# An antibody Fv against ferrous iron transport protein A

The target is ferrous iron transport protein A from Bacillota.

Target sequence: MHHADTVTPENCHTHSAGGPRVPLSFVRAGKEATVQSVSGKDETKRFLGSLGLVEGAHVCVISEMNGDVIVKVKGTRVAISKSMARRVMTV

Starting Fv, with heavy (HC) and light (LC) chains each numbered sequentially: VH: EVQLVESGGGLVQPGGSLRLSCAASGFTVRSYEMHWVRQAPGKGLEWVASINLEISSTSYADSVKGRFTISADTSKNTAYLQMNSLRAEDTAVYYCAREKEPDYDDDYDDGDAIAYWGQGTLVTVSS VL: DIQMTQSPSSLSASVGDRVTITCRASQSIGNKLAWYQQKPGKAPKLLIYSASNLQSGVPSRFSGSRSGTDFTLTISSLQPEDFATYYCQQDDSTPDTFGQGTKVEIK

The predicted pose of the binder on its target:
């Protein structure tokens, strides 16, 4: 069955607008998400920001396993543990 | 169940050293920020140090910088506080503690409050 | 470093009283403030996180609020088990500074 959120093999996109607010650790492989907010102390936010995970950033989830994700952000693939990905809220 | 058990406190002379241990169970020390917080007799709480292995971050209160070192051993699931050049004012109960897990509600700002505390271990620095 | 100025340093109250304790941050910390209760010989216990959120298992008579950099812990009707020392702590950035504490004593 297909849904309105179909993703083509060469693209990592969701349907526009109206997606649920979820932690990055819950975003499925093949989906694009936009970072809404990052939680934690300044040090944690700086760490995630150094990876490109800042408000408004577009993130493409390449693979996920039990909340650990490999994402593409600003053209770079980055591996993010479940414990860090849970601090990134996305839409 | 999260548990934290401190050990290694005792009586030491000024200028001496001690290593405190914090054995953790119910979680992995790699996944959560760990803290040491101390309380001098009859005084308030003073944050001492923290470690977050996930982001390779350690931090220290100014009063202990250069003398204390926080570390962790993931194979033993244990955090440590190496205390060197001890002074009388370092006399305190030392608590090991762990940050709270995130809350995923609509509030943007889930603080990193300290939700889990050990029983404390007493360090007495006296000549 | 962020300084947390807590007041009063102590207060005396009777069972049933409404108790208010304040804490002021030296700079903006958003809602990243926690409140702790500590009884003699025991470790601190988290009461309130993120300025106003009640920790699981904490009685609803405890509440927290924020106005700018001013934070308030309120006990709506003091119970015998609430006689303790209370601390605020900012958790916005290291060093994670605590307020000086407020001892709540039985009148």

Every structure here, and the effect of every change, is a computed prediction rather than a measurement.

Round 1. HC Y108->F, in CDR-H3, likely makes the Fv a tighter binder than the starting design. The tyrosine has no lasting contact with the target, whereas the phenylalanine lies across target residues S37, V38, S39, R87, V88 and M89. Removing the hydroxyl probably lets the ring settle on this partly nonpolar surface without burying a polar group. This variant becomes the reference, the design that each new change builds on and is compared with.

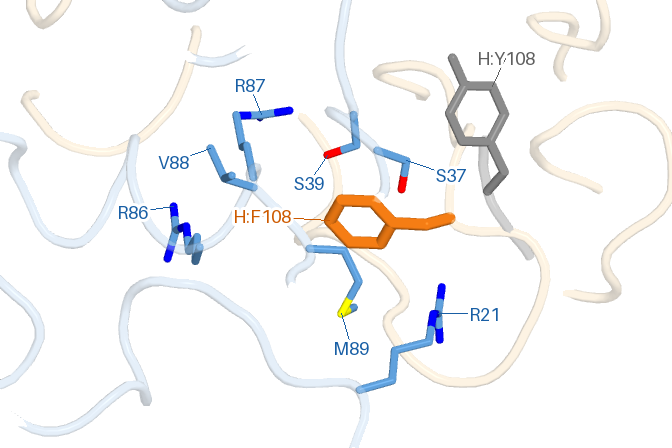
HC Y108->F by target S37, S39, R87, V88 and M89, with the old side chain gray, the new one orange and target residues blue. In every panel, a dashed line is a polar contact in that particular model; a bond that most other predictions lack is treated as absent in the text.

Round 2. With LC D96->G, in CDR-L3, engagement of the target is predicted to wane. The aspartate forms a salt bridge with target K41, which glycine cannot do. LC T94 picks up a hydrogen bond to that lysine, but a neutral partner seems a poor substitute for a charged one. The reference stands.

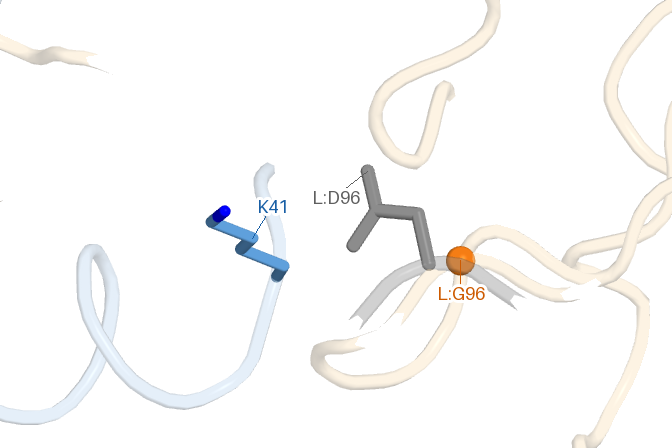
LC D96->G beside target K41.

Round 3. For HC E54->T, in CDR-H2, the computed verdict is a loss. The glutamate hydrogen-bonds to target S81 and S83 and rests against M84. The shorter threonine keeps the latter two contacts, so losing touch with S81 may be the cost. The change is dropped.

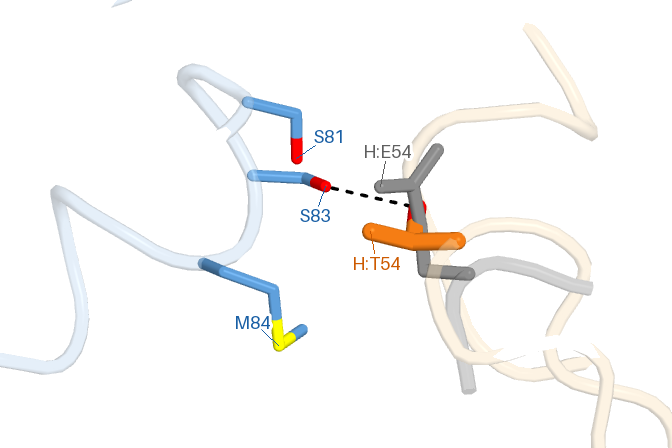
HC E54->T with target S81, S83 and M84.

Round 4. With HC E33->Y in CDR-H1 and HC D112->P in CDR-H3, predicted affinity stays about level. The tyrosine trades a salt bridge to target K41 for packing against it and a hydrogen bond to target E43. The proline still touches target K41 but gives up the aspartate's backbone hydrogen bond there, its contact with G40 and its salt bridge to R87. Gains and losses may cancel, and neither change is kept.

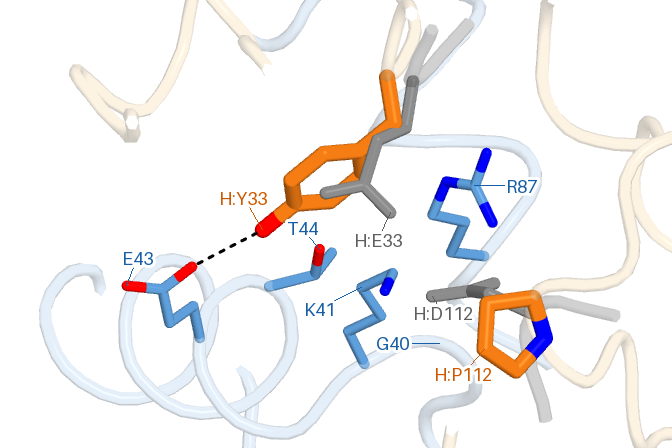
HC E33->Y and HC D112->P among target G40, K41, E43, T44 and R87.

Round 5. Carrying HC D106->G, in CDR-H3, the modelled complex appears more stable than the reference. Both residues hydrogen-bond to target R21 through the backbone, and HC D112 actually loses a hydrogen bond, so the contacts do not explain the gain. Glycine may simply allow a more comfortable turn in this acidic loop. This is the new reference.

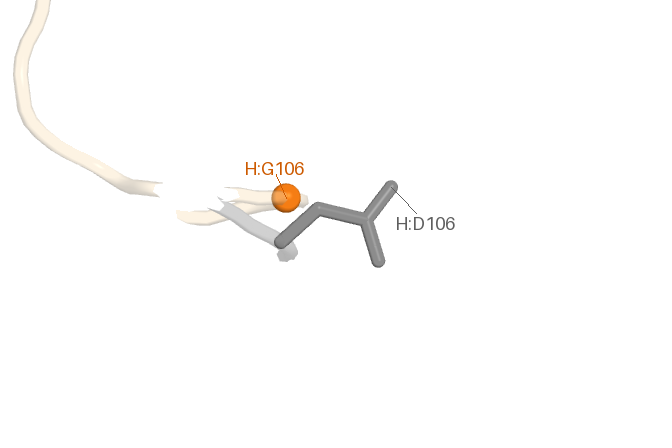
HC D106->G, with no target residue near enough to be drawn.

Round 6. HC N52->D, in CDR-H2, is predicted to be far worse. Either side chain only grazes target T44, although HC D110 now loses its backbone hydrogen bond to target G40. Since the two residues have nearly the same shape, the added charge is the likely cause, perhaps because target D42 and E43 lie just before T44. The asparagine stays.

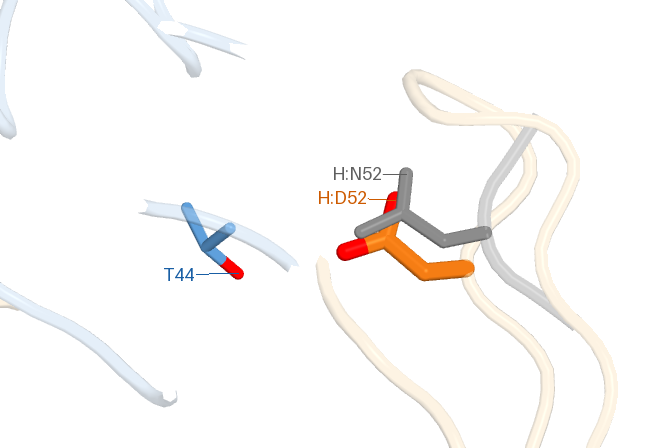
HC N52->D near target T44.

Round 7. HC Y104->F, in CDR-H3, likely makes the Fv a looser binder. The ring still lies against target P23 and R86 and adds M89, and the backbone still bonds to R21. Other contacts reshuffle, with HC P102 leaving target R86 and HC D110 losing its bond to target G40. The hydroxyl may help position the loop, though no direct contact shows how. The reference keeps its tyrosine.

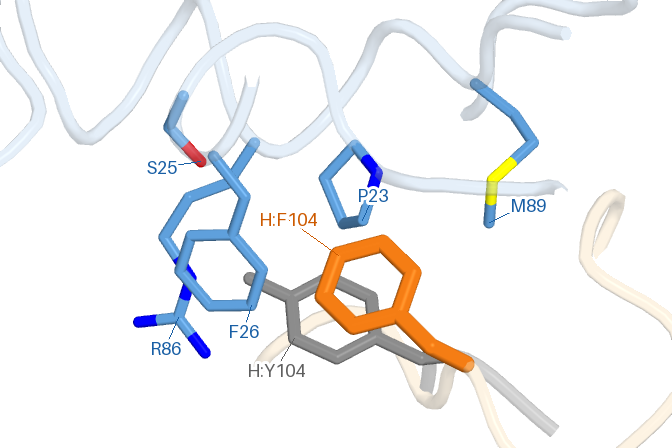
HC Y104->F with target P23, S25, F26, R86 and M89.

Round 8. With HC K100->S and HC G106->A, both in CDR-H3, modelled engagement weakens. HC position 100 is marginal to the interface either way, but the alanine lacks the glycine's backbone bond to target R21. Target R86 also switches partners, leaving HC Y32 for salt bridges with HC E99 and HC E101. The loop seems to rearrange, though either change could be responsible. Both are discarded.

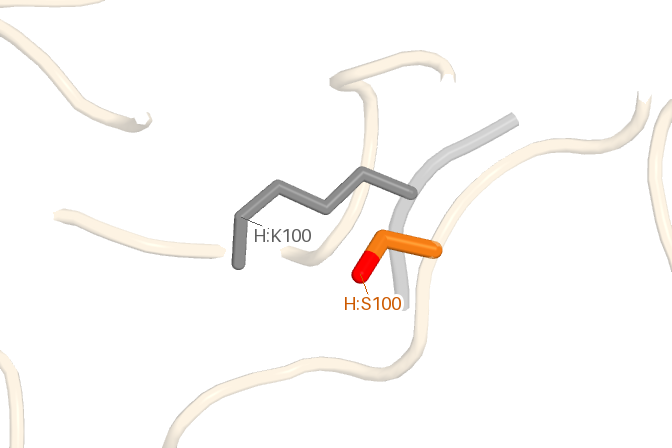
HC K100->S, with no target residue close enough to appear.

Round 9. For HC S50->K with HC E54->L, both in CDR-H2, the predicted verdict is a heavy loss. In the reference, the serine just brushes target K41, and the glutamate contacts target S81 and M84. The variant cannot be placed reliably on the target, so there are no new contacts to read. A lysine near target K41 could bring crowding and repulsion, but the leucine may also contribute. Neither is carried forward.

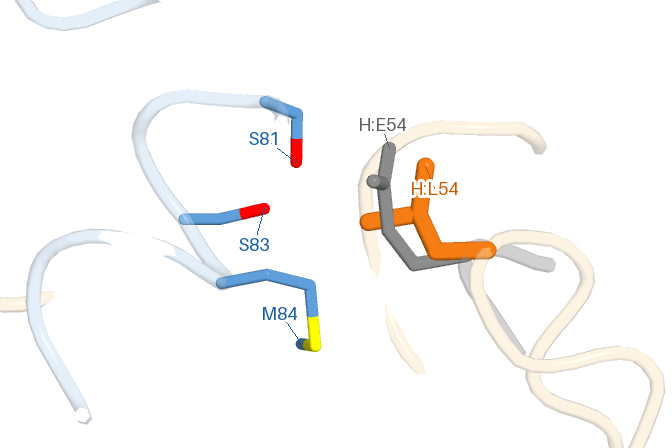
HC E54->L with target S81, S83 and M84.

Round 10. For HC Y104->D, predicted affinity falls sharply. The tyrosine's contacts with target R21, P23 and R86 vanish, and the aspartate touches F26 instead. HC Y32 also loses target R86, and HC D109 loses its salt bridge to target K45. Together with round 7, this suggests that the site favors a broad ring, preferably with its hydroxyl. The reference is unchanged.

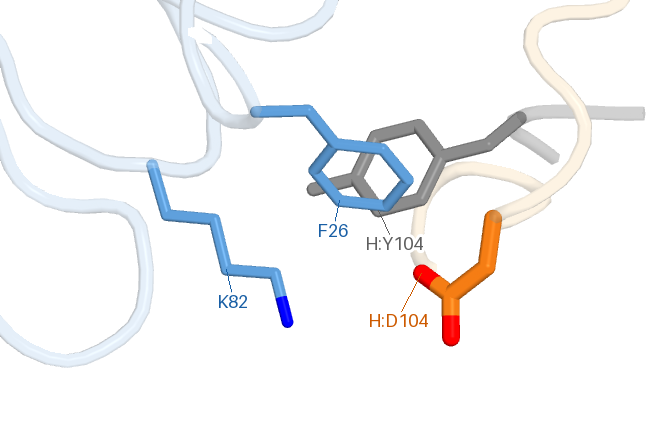
HC Y104->D with target F26 and K82, the old binder overlaid on the new pose.

Round 11. Carrying HC S31->D in CDR-H1 and HC E54->V in CDR-H2, the complex is predicted to be more stable. Where the serine hardly touches the target, the aspartate forms a salt bridge with target K82 and a backbone hydrogen bond to R86. The valine packs against target S81 instead of hydrogen-bonding to it, and HC I55 comes to rest on target M84. Neither change is tested alone, so the credit cannot be divided. Both enter the reference.

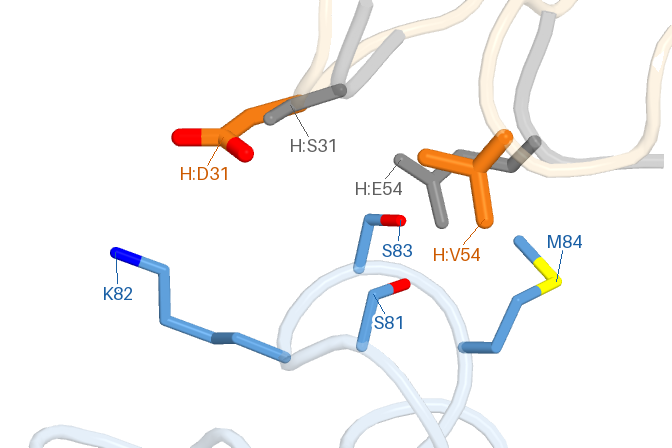
HC S31->D and HC E54->V beside target S81, K82, S83 and M84.

Round 12. HC S59->D in CDR-H2 with HC G111->K in CDR-H3 is computed to be much worse. Both original residues touch the target only lightly. The aspartate gains a salt bridge to target K41 but sits near the like charge of E43, and the lysine merely skims G40. Meanwhile HC D109, HC D110 and HC D112 lose bonds to target K45, G40 and K41, respectively. Repulsion, a distorted loop or both could be at work, and the pair is set aside.

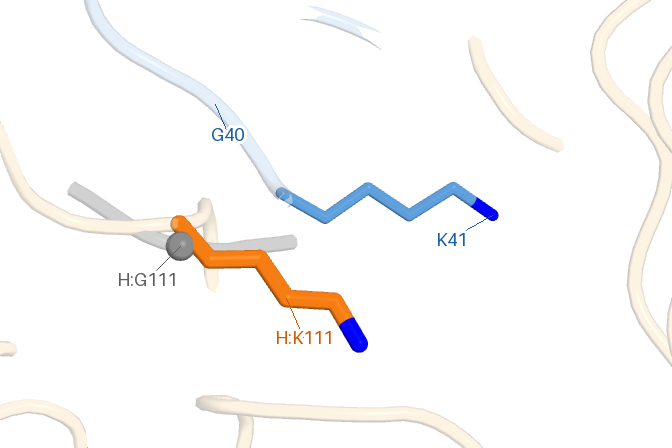
HC G111->K near target G40 and K41.

Round 13. LC T94->D, in CDR-L3, likely leaves binding neither tighter nor looser. The threonine's contacts with target K41 and E43 are slight. The aspartate forms a salt bridge with target K41 and a backbone bond to E43, but it lies near E43's negative charge, and LC D96 loses its own bridge to the lysine. One ion pair seems merely to replace another, and the threonine stays.

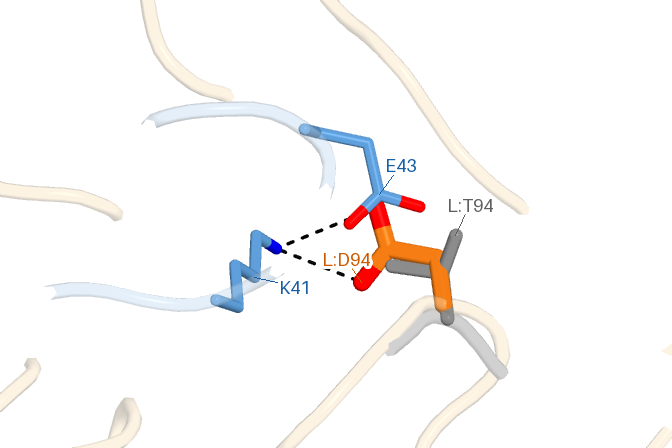
LC T94->D with target K41 and E43.

Round 14. With LC D92->K, in CDR-L3, predicted engagement strengthens. The aspartate shares a backbone hydrogen bond with target D42, which holds two negative charges close together. The lysine preserves that bond, packs against target D42 and forms a salt bridge with it. Turning repulsion into attraction plausibly explains the gain, and this variant becomes the reference.

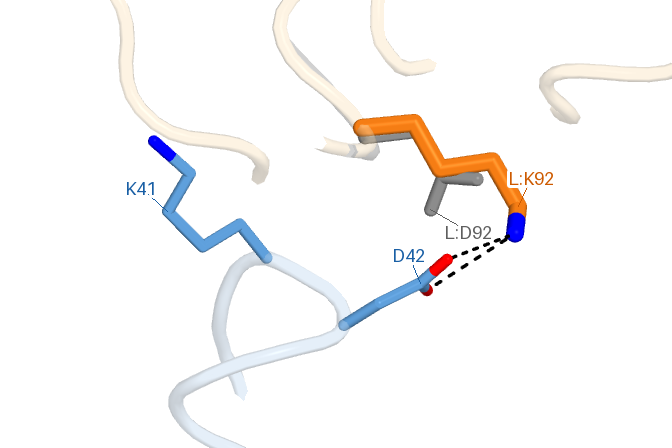
LC D92->K beside target K41 and D42.

Round 15. For HC F108->Y, the computed verdict is a loss. The phenylalanine covers target S37, S39, R87, V88 and M89, while the tyrosine retains only S37. This mirrors round 1 in a different background, supporting the inference that the hydroxyl keeps the ring from seating. The phenylalanine remains.

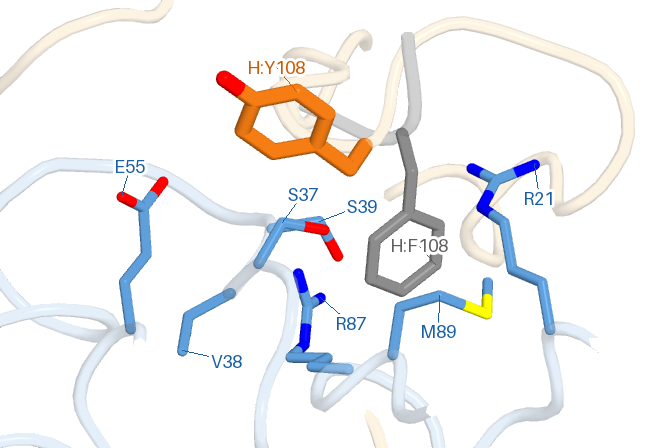
HC F108->Y with target R21, S37, V38, S39, E55, R87 and M89.

The best design overall is the reference from round 14, carrying HC S31->D, HC E54->V, HC D106->G, HC Y108->F and LC D92->K. Its modelled interface is confident, and it is predicted to bind far better than the starting Fv.

Final sequence: VH: EVQLVESGGGLVQPGGSLRLSCAASGFTVRDYEMHWVRQAPGKGLEWVASINLVISSTSYADSVKGRFTISADTSKNTAYLQMNSLRAEDTAVYYCAREKEPDYDGDFDDGDAIAYWGQGTLVTVSS VL: DIQMTQSPSSLSASVGDRVTITCRASQSIGNKLAWYQQKPGKAPKLLIYSASNLQSGVPSRFSGSRSGTDFTLTISSLQPEDFATYYCQQDKSTPDTFGQGTKVEIK

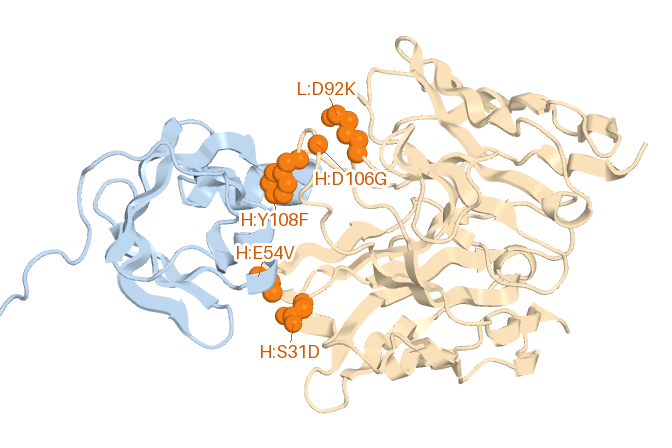
The whole final complex, with the target pale blue, the Fv pale orange and side chains that differ from the start as orange spheres.

The predictions favor two different rings in CDR-H3: phenylalanine at HC 108, on the target's S37, S39 and R87 to M89 patch, and tyrosine at HC 104, against target P23 and R86. Glycine suits HC 106, where the backbone supplies the contact. Aspartate at HC 31 and valine at HC 54 are favored as a pair near target S81 to R86, although the salt bridge to K82 does not persist in the final model.

Elsewhere, the predictions favor matched charges. Target K41 is met by HC E33, HC D112 and LC D96, target R87 by HC E99, target K45 by HC D109, and target D42 by a lysine at LC 92. They argue against removing the acid at LC 96, adding one at HC 52 or HC 104, or putting threonine at HC 54. Lysine in place of the small residues at HC 50 and HC 111 also calls for caution, though each is tested only alongside another change.